# Remodelling a Minibinder on the Strands of a Fimbrial Assembly Protein

The surface covered here is a mixed one: exposed strand edges and loops, a greasy centre, and scattered charges around it. It belongs to the fimbrial assembly protein of *Photobacterium swingsii*, of which the chain shown may be a single domain. The binder is an 83-residue minibinder. Both the structures and the binding outcomes described below come from computer prediction; none is a laboratory measurement.

Target sequence: MKKTTLALAALIALTSGAAMANVKKDYQLNFFAQIEDGFSFERLDGKSWSEAIDIKHSALRDEFESTTVKTMVSLSSTHTQKALEAKLSKPFPVLSKKGDYTQAVALNIHLGGQDLTLGGKKIVKALSTERNALDLVIEPANKKNLASGDYEGTFAIEFEYGV

Starting binder sequence: MILYKLLKQQGVEVIKKLESEEYPDIAFALVKNKDGEEIVVYFRLRDNGMEAYILDEIVDFEEAKKMSFEELLEKVREKNPDL

Predicted complex (target, then binder):
């Protein structure tokens, strides 16, 4: 069986906080997908990976909220019925304040229920099909009293299929 | 450096930390993640934010436990000089 590896890159996107100081901080993350051997990785909300993913800050809880993006991994039939694996290219993604990158919040990234953060390659689908729905969960760490401002971050996912 | 604050936020077990006064924007951490995996992490603070890399293709964890900051940095730059 042939293994195929594809790296995806993300775009940095910026959002502004609300006028009530540290009450609302929004940011966006992007991915790019590269099609190879019939492989695709798409958002199911109709947006491209160049469009940022908004991460909301809860004024009440004084913390960033988790965000789920529903995705689809499509494979040619020659690579199905095998494991679909993924890892982070940079395995410790963060949200950082623009202008002061020492103000940062760690992100846990889950795909298909697997925590990819600070980890190696994970099986995100044990028995792949031509279309594999996977939840991408972006889970910021709980950190209080963050300085107001725009926060940004990126990460990239590498897939391996036909394993 | 903020990397240890970020690691603490993740709740991972930090086995060894390596820092240098000469390179205050760089650090290494040997950690056990939530799945029990032992990994070597290379942190770099750049103008556009914090970067982190797993060094499992560059150095073995047991090997890294015996190395100094300077030895690890030399190995990283030997294998990938752009880091």
């Amino acid at each position: 069986m042939k293994k195929t590896t594809l790296a995806l890159a993300a775009l940095i996107a910026l959002t502004s906080g609300a006028a009530m100081a540290n009450v609302k901080k929004d940011y966006q993350l992007n991915f790019f997908a590269q099609i190879e051997d019939g492989f695709s990785f798409e958002r199911l909300d109709g947006k491209s990976w160049s469009e940022a993913i908004d991460i909301k800050h809860s004024a009440l809880r004084d913390e960033f909220e988790s965000t789920t993006v529903k995705t689809m991994v499509s494979l040619s039939s020659t690579h199905t019925q095998k494991a679909l694996e993924a890892k982070l290219s940079k395995p410790f993604p963060v949200l950082s304040k623009k202008g002061d990158y020492t103000q940062a919040v760690a992100l846990n990234i889950h795909l298909g229920g697997q925590d990819l953060t600070l980890g190696g390659k994970k099986i995100v689908k044990a028995l792949s099909t031509e279309r594999n729905a996977l939840d991408l969960v972006i889970e910021p760490a709980n950190k209080k009293n963050l300085a107001s401002g725009d926060y940004e971050g990126t990460f990239a996912i590498e897939f391996e299929y036909g394993v | 450096m903020i990397l240890y604050k970020l690691l603490k936020q993740q709740g991972v077990e930090v086995i060894k930390k390596l820092e240098s006064e000469e390179y205050p924007d760089i650090a290494f951490a040997l950690v056990k993640n939530k799945d029990g995996e032992e990994i070597v992490v290379y942190f770099r603070l750049r103008d556009n934010g914090m970067e982190a890399y797993i060094l499992d293709e560059i150095v073995d964890f047991e090997e890294a436990k015996k190395m100094s900051f300077e030895e690890l940095l030399e190995k990283v730059r030997e294998k990938n000089p752009d880091l």

On the target, Phe92, Val94, Ala104, Val105, Ala106 and Leu118 supply most of the nonpolar surface. Asn108 and Thr117 add polar groups, Asp115 a negative charge, and Lys122 and Lys143 positive ones. Each mutant below is compared with the parent sequence, meaning the best design so far.

## Lysine 34 to arginine

Binder residue 34 lies in a loop. The starting design has no clearly predicted pose, so the contacts of Lys34 cannot be described. The replacement keeps the positive charge but changes the head group. Mutant against parent sequence: predicted better, and arginine is carried forward. In the modelled complex, Arg34 forms a salt bridge with the target's Asp115. Arginine's broader charged group may suit this acid better than lysine's, since charge alone does not separate the two.

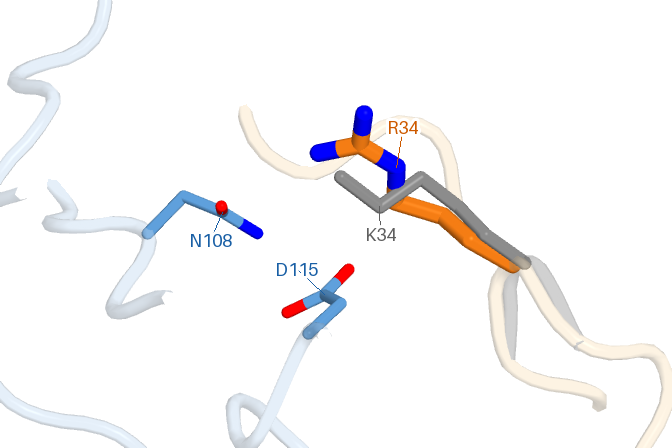
Close-up of lysine 34 to arginine, with the old side chain in gray, the new one in orange, and target residues Asn108 and Asp115 in blue. In every panel, a dashed line is a polar contact in that particular model; the text counts only contacts that most of the models share.

## Asparagine 33 to phenylalanine

Asn33 sits on the binder's second strand. Its side chain hydrogen-bonds to the backbone of the target's Leu118 and rests against that residue. The replacement exchanges a polar amide for an aromatic ring. With phenylalanine introduced, the predicted interaction between binder and target weakens greatly, and the parent sequence is retained. No reliable pose remains to show new contacts. A likely reason is that phenylalanine's side chain cannot make the hydrogen bond that asparagine provides.

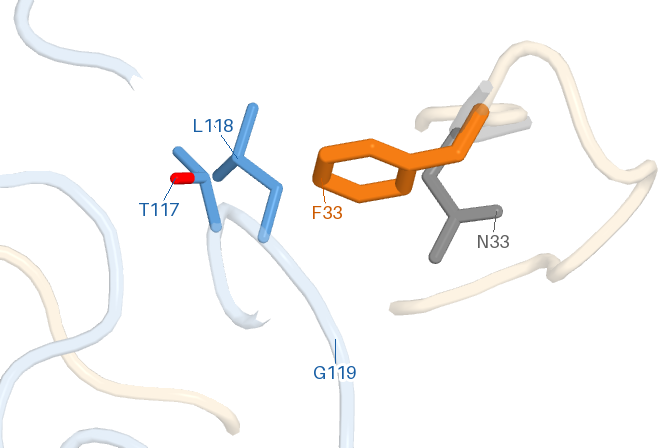
Close-up of asparagine 33 to phenylalanine, laid onto the earlier design's pose, with target residues Thr117, Leu118 and Gly119.

## Aspartate 47 to lysine

Asp47 is a loop residue with no lasting contact to the target. The replacement reverses its charge. Annotation for this mutant: predicted affinity-neutral, so the parent sequence stands. Lys47 also finds no steady partner, while the binder's Arg34 gains a hydrogen bond to the target's Asn108. The small effect fits a side chain that lies away from the interface.

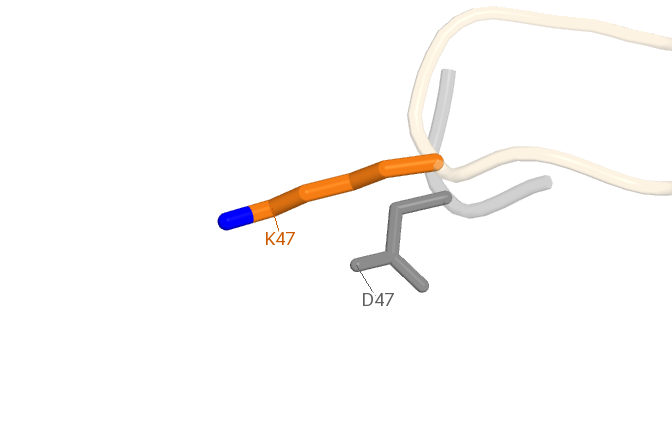
Close-up of aspartate 47 to lysine, with no target residue close enough to be drawn.

## Leucine 6 to tryptophan, with arginine 34 to lysine

Leu6, on the first helix, nestles among the target's Phe92, Val94, Ala104, Val105 and Ala106. Arg34 holds its salt bridge with Asp115. This mutant enlarges the first side chain and returns the second to lysine. When the pair is modelled, the complex is strongly destabilized, and neither replacement is kept. The pose is no longer dependable. The first comparison already favours arginine over lysine at position 34, but the size of this loss suggests that tryptophan also costs something, perhaps because it is too bulky for the space leucine fills. The pair does not prove it.

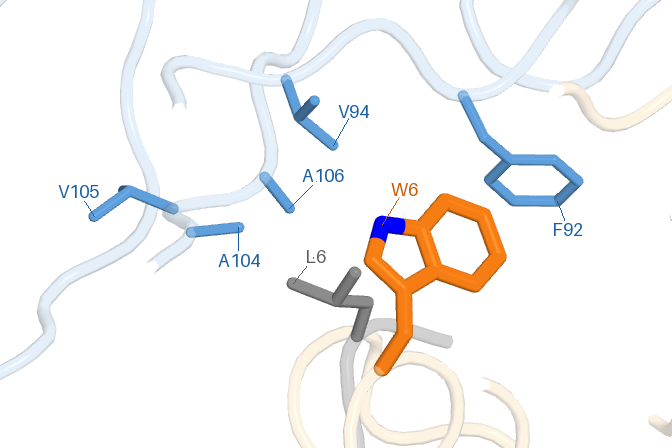
Close-up of leucine 6 to tryptophan, with target residues Phe92, Val94, Ala104, Val105 and Ala106.

## Arginine 34 to isoleucine

The same loop position is now tested without charge. In the parent sequence, Arg34 pairs with the target's Asp115; isoleucine is nonpolar. Carrying it, the binder is probably weaker than the parent sequence, which remains in place. The model gives no trustworthy pose for the mutant. Isoleucine cannot form a salt bridge, which probably leaves Asp115 without its partner.

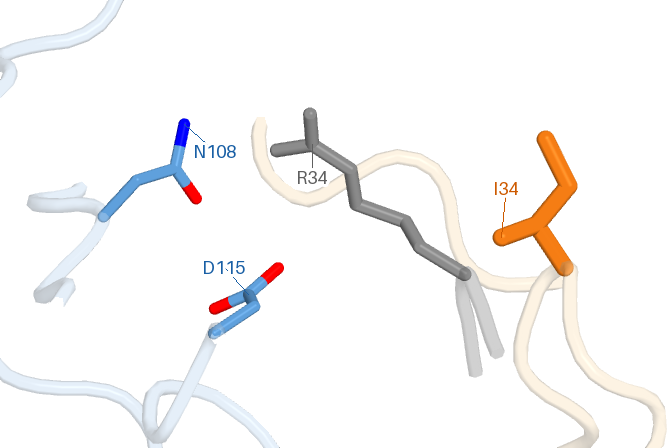
Close-up of arginine 34 to isoleucine, with target residues Asn108 and Asp115.

## Alanine 52 to proline

Ala52, on the binder's fourth strand, lies against the target's Phe92. The replacement puts a compact ring in place of a methyl group. Mutant against parent sequence: predicted better, and proline is carried forward. Pro52 keeps the contact with Phe92 and adds a backbone-to-backbone hydrogen bond with it. Nearby, the binder's Val41 gains contact with Phe92 while Leu6 and Gln10 lose theirs. Proline's larger nonpolar surface probably suits the aromatic residue.

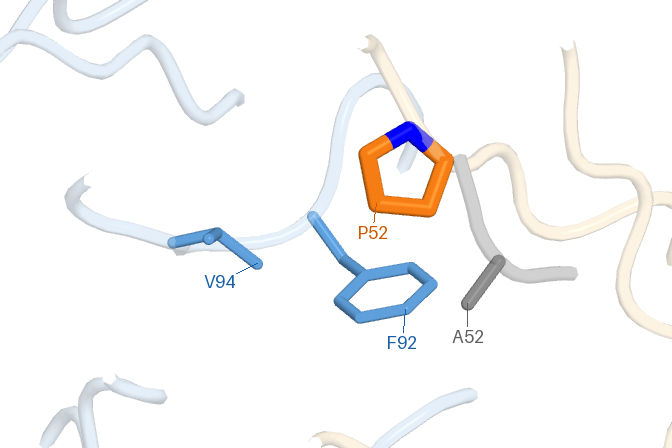
Close-up of alanine 52 to proline, with target residues Phe92 and Val94.

## Asparagine 48 to leucine

Asn48 occupies a loop and only grazes the target's Glu152. The replacement makes this side chain nonpolar. With leucine in place, the predicted interaction weakens, and the parent sequence is kept. Leu48 has no steady contact, although the binder's Gln10 regains its place against Phe92. These contacts do not account for the loss.

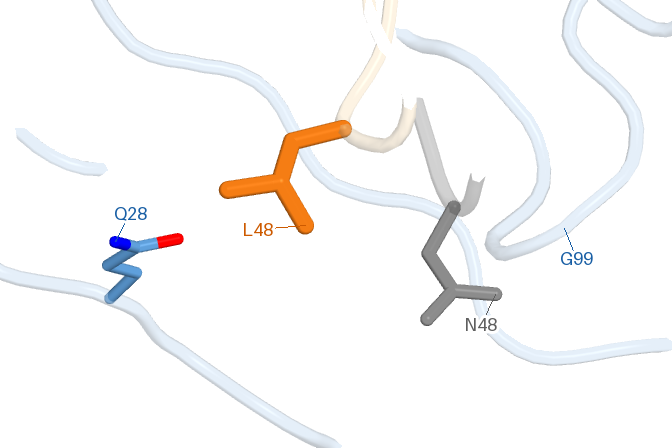
Close-up of asparagine 48 to leucine, with target residues Gln28 and Gly99.

## Methionine 50 to leucine

Met50, on the fourth strand, lies against the target's Val94 and Tyr101. Leucine is also nonpolar, but shorter and branched. Annotation for this mutant: predicted affinity-reducing, so methionine stays. Leu50 makes no steady contact. The binder's Leu6 and Gln10 return to Phe92, while Val41 leaves it. Leucine's shorter reach is a plausible reason for the loss.

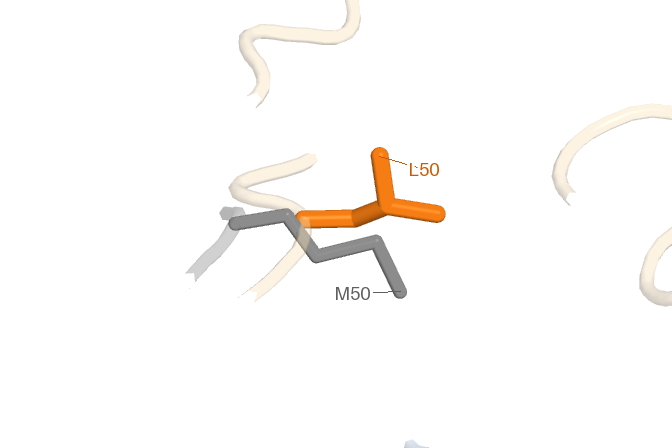
Close-up of methionine 50 to leucine, with the old binder laid onto the new pose and no target residue close enough to be drawn.

## Leucine 3 to isoleucine

Leu3, near the start of the first helix, makes only slight contact with the target's Phe92. Isoleucine has the same atoms in a different branching pattern. When this mutant is modelled, the complex is strongly stabilized, and isoleucine is carried forward. Ile3 now rests firmly against Phe92, joined by the binder's Leu6 and Gln10; the backbone of Gln10 also hydrogen-bonds to Asn108. Val41 loses contact with Phe92, and Ile54 with Leu118. Because the two side chains match in size and polarity, shape is the likely difference.

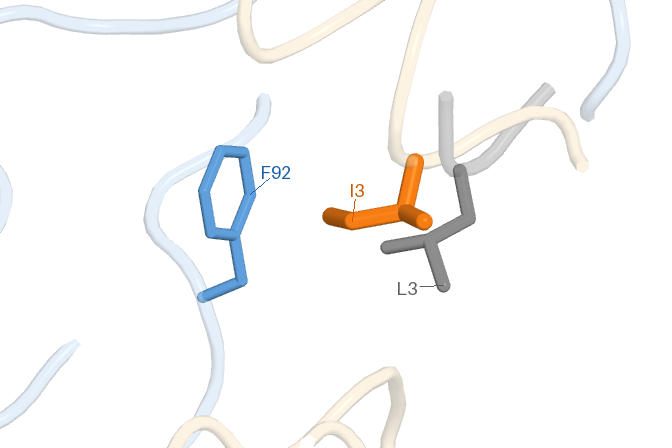
Close-up of leucine 3 to isoleucine, with target residue Phe92.

## Asparagine 33 to serine, with glycine 49 to tyrosine

Asn33 still hydrogen-bonds through its side chain to the backbone of Leu118. Gly49, on the fourth strand, just brushes the target's Pro91. This mutant shortens the first side chain and adds a large aromatic one at the second position. Carrying both, the binder is probably much weaker than the parent sequence, which is retained. No dependable pose survives. Serine's shorter reach and tyrosine's bulk could each contribute, but the pair cannot divide the blame.

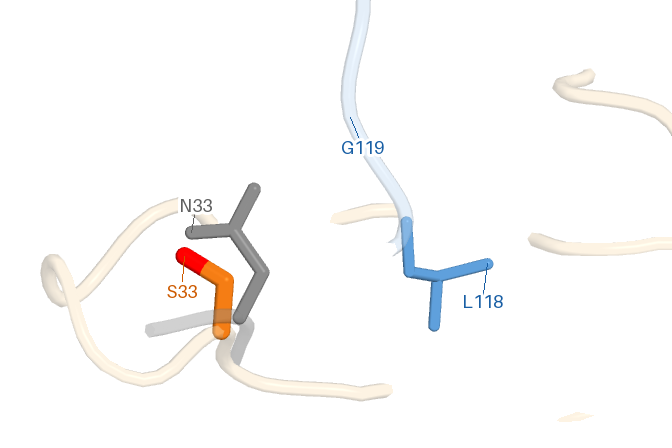
Close-up of asparagine 33 to serine, laid onto the earlier design's pose, with target residues Leu118 and Gly119.

## Isoleucine 3 to glutamine

Ile3 rests against the target's Phe92. Glutamine replaces its hydrocarbon side chain with a polar amide. Mutant against parent sequence: predicted far worse, so isoleucine stays. Gln3 hardly meets Phe92. Elsewhere the binder's Leu6 reaches Val105, and Asn33 and Asp35 hydrogen-bond to Thr117, but Gln10 loses its backbone bond to Asn108 and its contacts with Asn108 and Thr117. A polar side chain is probably a poor match for Phe92.

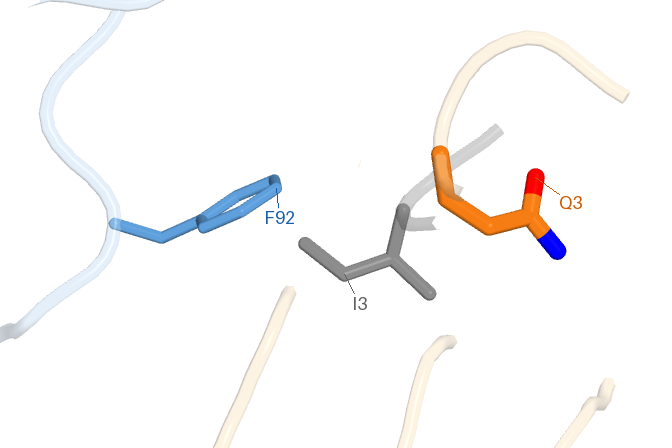
Close-up of isoleucine 3 to glutamine, with target residue Phe92.

## Asparagine 33 to lysine

Asn33 is tested again, this time against a long, positively charged side chain. In the parent sequence it hydrogen-bonds to the backbone of Leu118. With lysine introduced, the predicted interaction weakens, and asparagine remains. Lys33 still bonds to the backbone, at both Thr117 and Leu118, and touches Leu118. However, it lies close to the target's Lys121, and the binder's Arg34 loses contact with Asn108 and Thr117. Repulsion between the two positive charges probably outweighs the retained bonding.

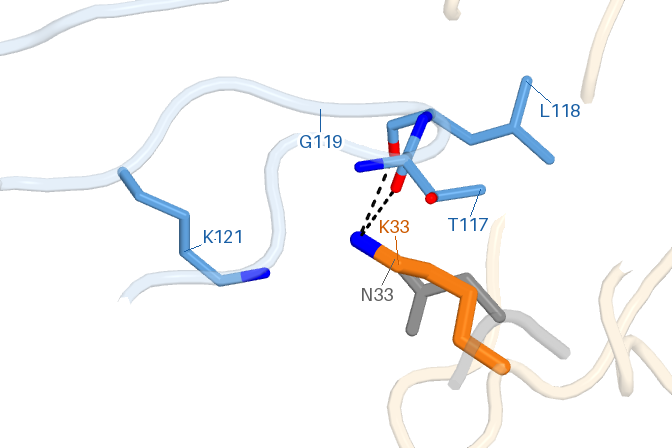
Close-up of asparagine 33 to lysine, with target residues Thr117, Leu118, Gly119 and Lys121.

## Valine 12 to aspartate, with valine 41 to alanine

Val12, in a loop, and Val41, on the third strand, both lie against the target's Leu118. This mutant gives the first a negative charge and trims the second. Annotation for the pair: predicted affinity-enhancing, and both replacements are carried forward. Asp12 and Ala41 now make only slight contact with Leu118. The binder's Val31 takes up a place there, and Asp35 hydrogen-bonds to Thr117, while Gln10 leaves Thr117 and Arg34 leaves Asn108. This rearrangement may explain the gain, but the share due to each replacement is unknown.

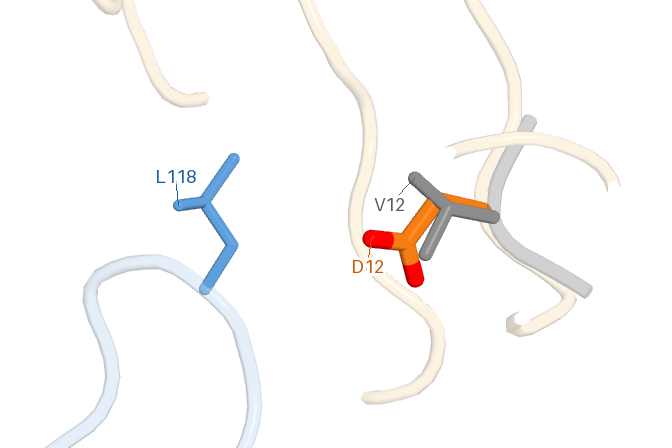
Close-up of valine 12 to aspartate, with target residue Leu118.

## Methionine 50 to glutamine

In the current parent sequence, Met50 shares a backbone-to-backbone hydrogen bond with the target's Phe92. Glutamine is similar in length but polar. When this mutant is modelled, the complex is strongly destabilized, and methionine stays. That backbone bond disappears, and Gln50 merely skims Pro91, Phe92, Val94 and Tyr101. The binder's Val31 and Ile39 also leave Leu118. The polar amide is probably less at home among these largely nonpolar neighbours.

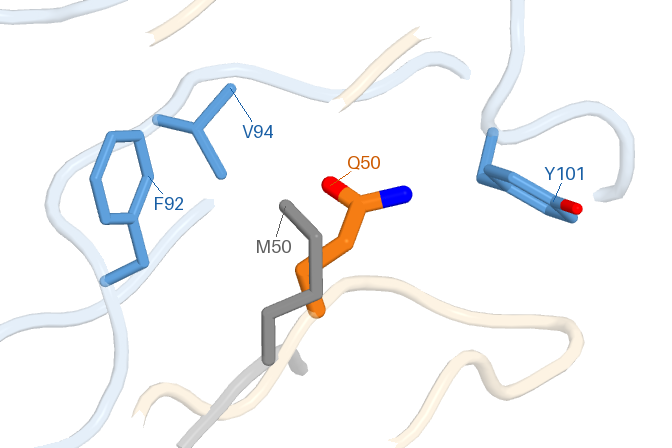
Close-up of methionine 50 to glutamine, with target residues Phe92, Val94 and Tyr101.

## Glutamine 9 to tyrosine

Gln9, on the first helix, hydrogen-bonds through its side chain to the backbone of the target's Ala106 and lies against Ala141. Tyrosine brings a bulky ring instead of an amide. Carrying it, the binder is probably much weaker than the parent sequence, which is retained. Tyr9 has no steady contact, and the binder's Arg34 and Phe43 lose packing against Asp115 and Leu118. The ring is probably too large to take glutamine's place.

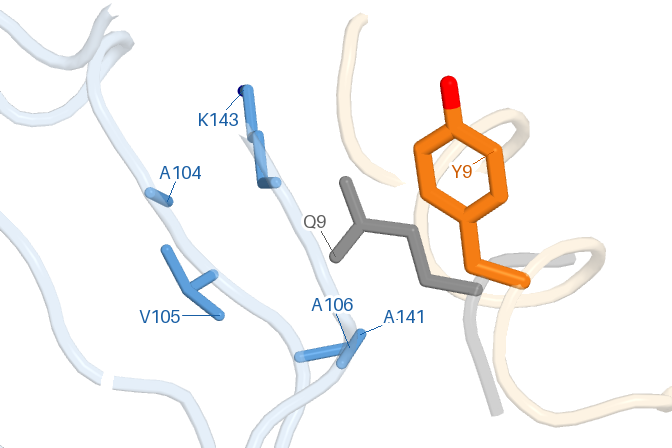
Close-up of glutamine 9 to tyrosine, with target residues Ala104, Val105, Ala106, Ala141 and Lys143.

## The final design

The best design is the mutant carrying aspartate 12 and alanine 41, together with the earlier isoleucine 3, arginine 34 and proline 52. It is predicted to bind far better than the starting sequence, with a confidently modelled interface.

Final binder sequence: MIIYKLLKQQGDEVIKKLESEEYPDIAFALVKNRDGEEIVAYFRLRDNGMEPYILDEIVDFEEAKKMSFEELLEKVREKNPDL

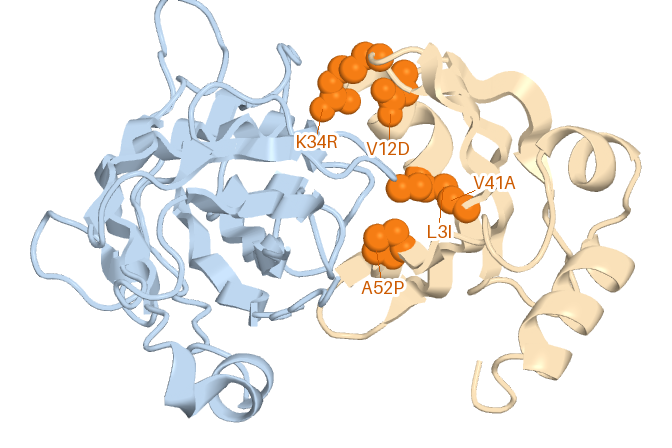
The whole final complex, with the target in pale blue, the binder in pale orange, and the side chains that differ from the start shown as orange spheres.

## What this target wants from a binder

The predictions favor a nonpolar cluster around the target's Phe92. Isoleucine suits position 3 better than leucine or glutamine, proline suits 52 better than alanine, and methionine suits 50 better than leucine or glutamine. Leucine 6 fills the neighbouring hollow; tryptophan there is doubtful, though it was tested only alongside another change.

Around this cluster, polar groups need specific partners. Glutamine 9 serves the backbone of Ala106, and asparagine 33 that of Leu118. Phenylalanine and lysine both fare worse at 33, and serine is suspect but not isolated. Arginine 34 answers Asp115 better than lysine or isoleucine, while aspartate 35 is modelled in a salt bridge with Lys122.

What to avoid, then, is polarity against Phe92, bulk in place of glutamine 9, and added positive charge near Lys121. The binder's Lys5 also sits near the target's Lys143, an untested liability. Aspartate 12 and alanine 41 are favored only as a pair. Whether any of these designs binds in reality remains unknown.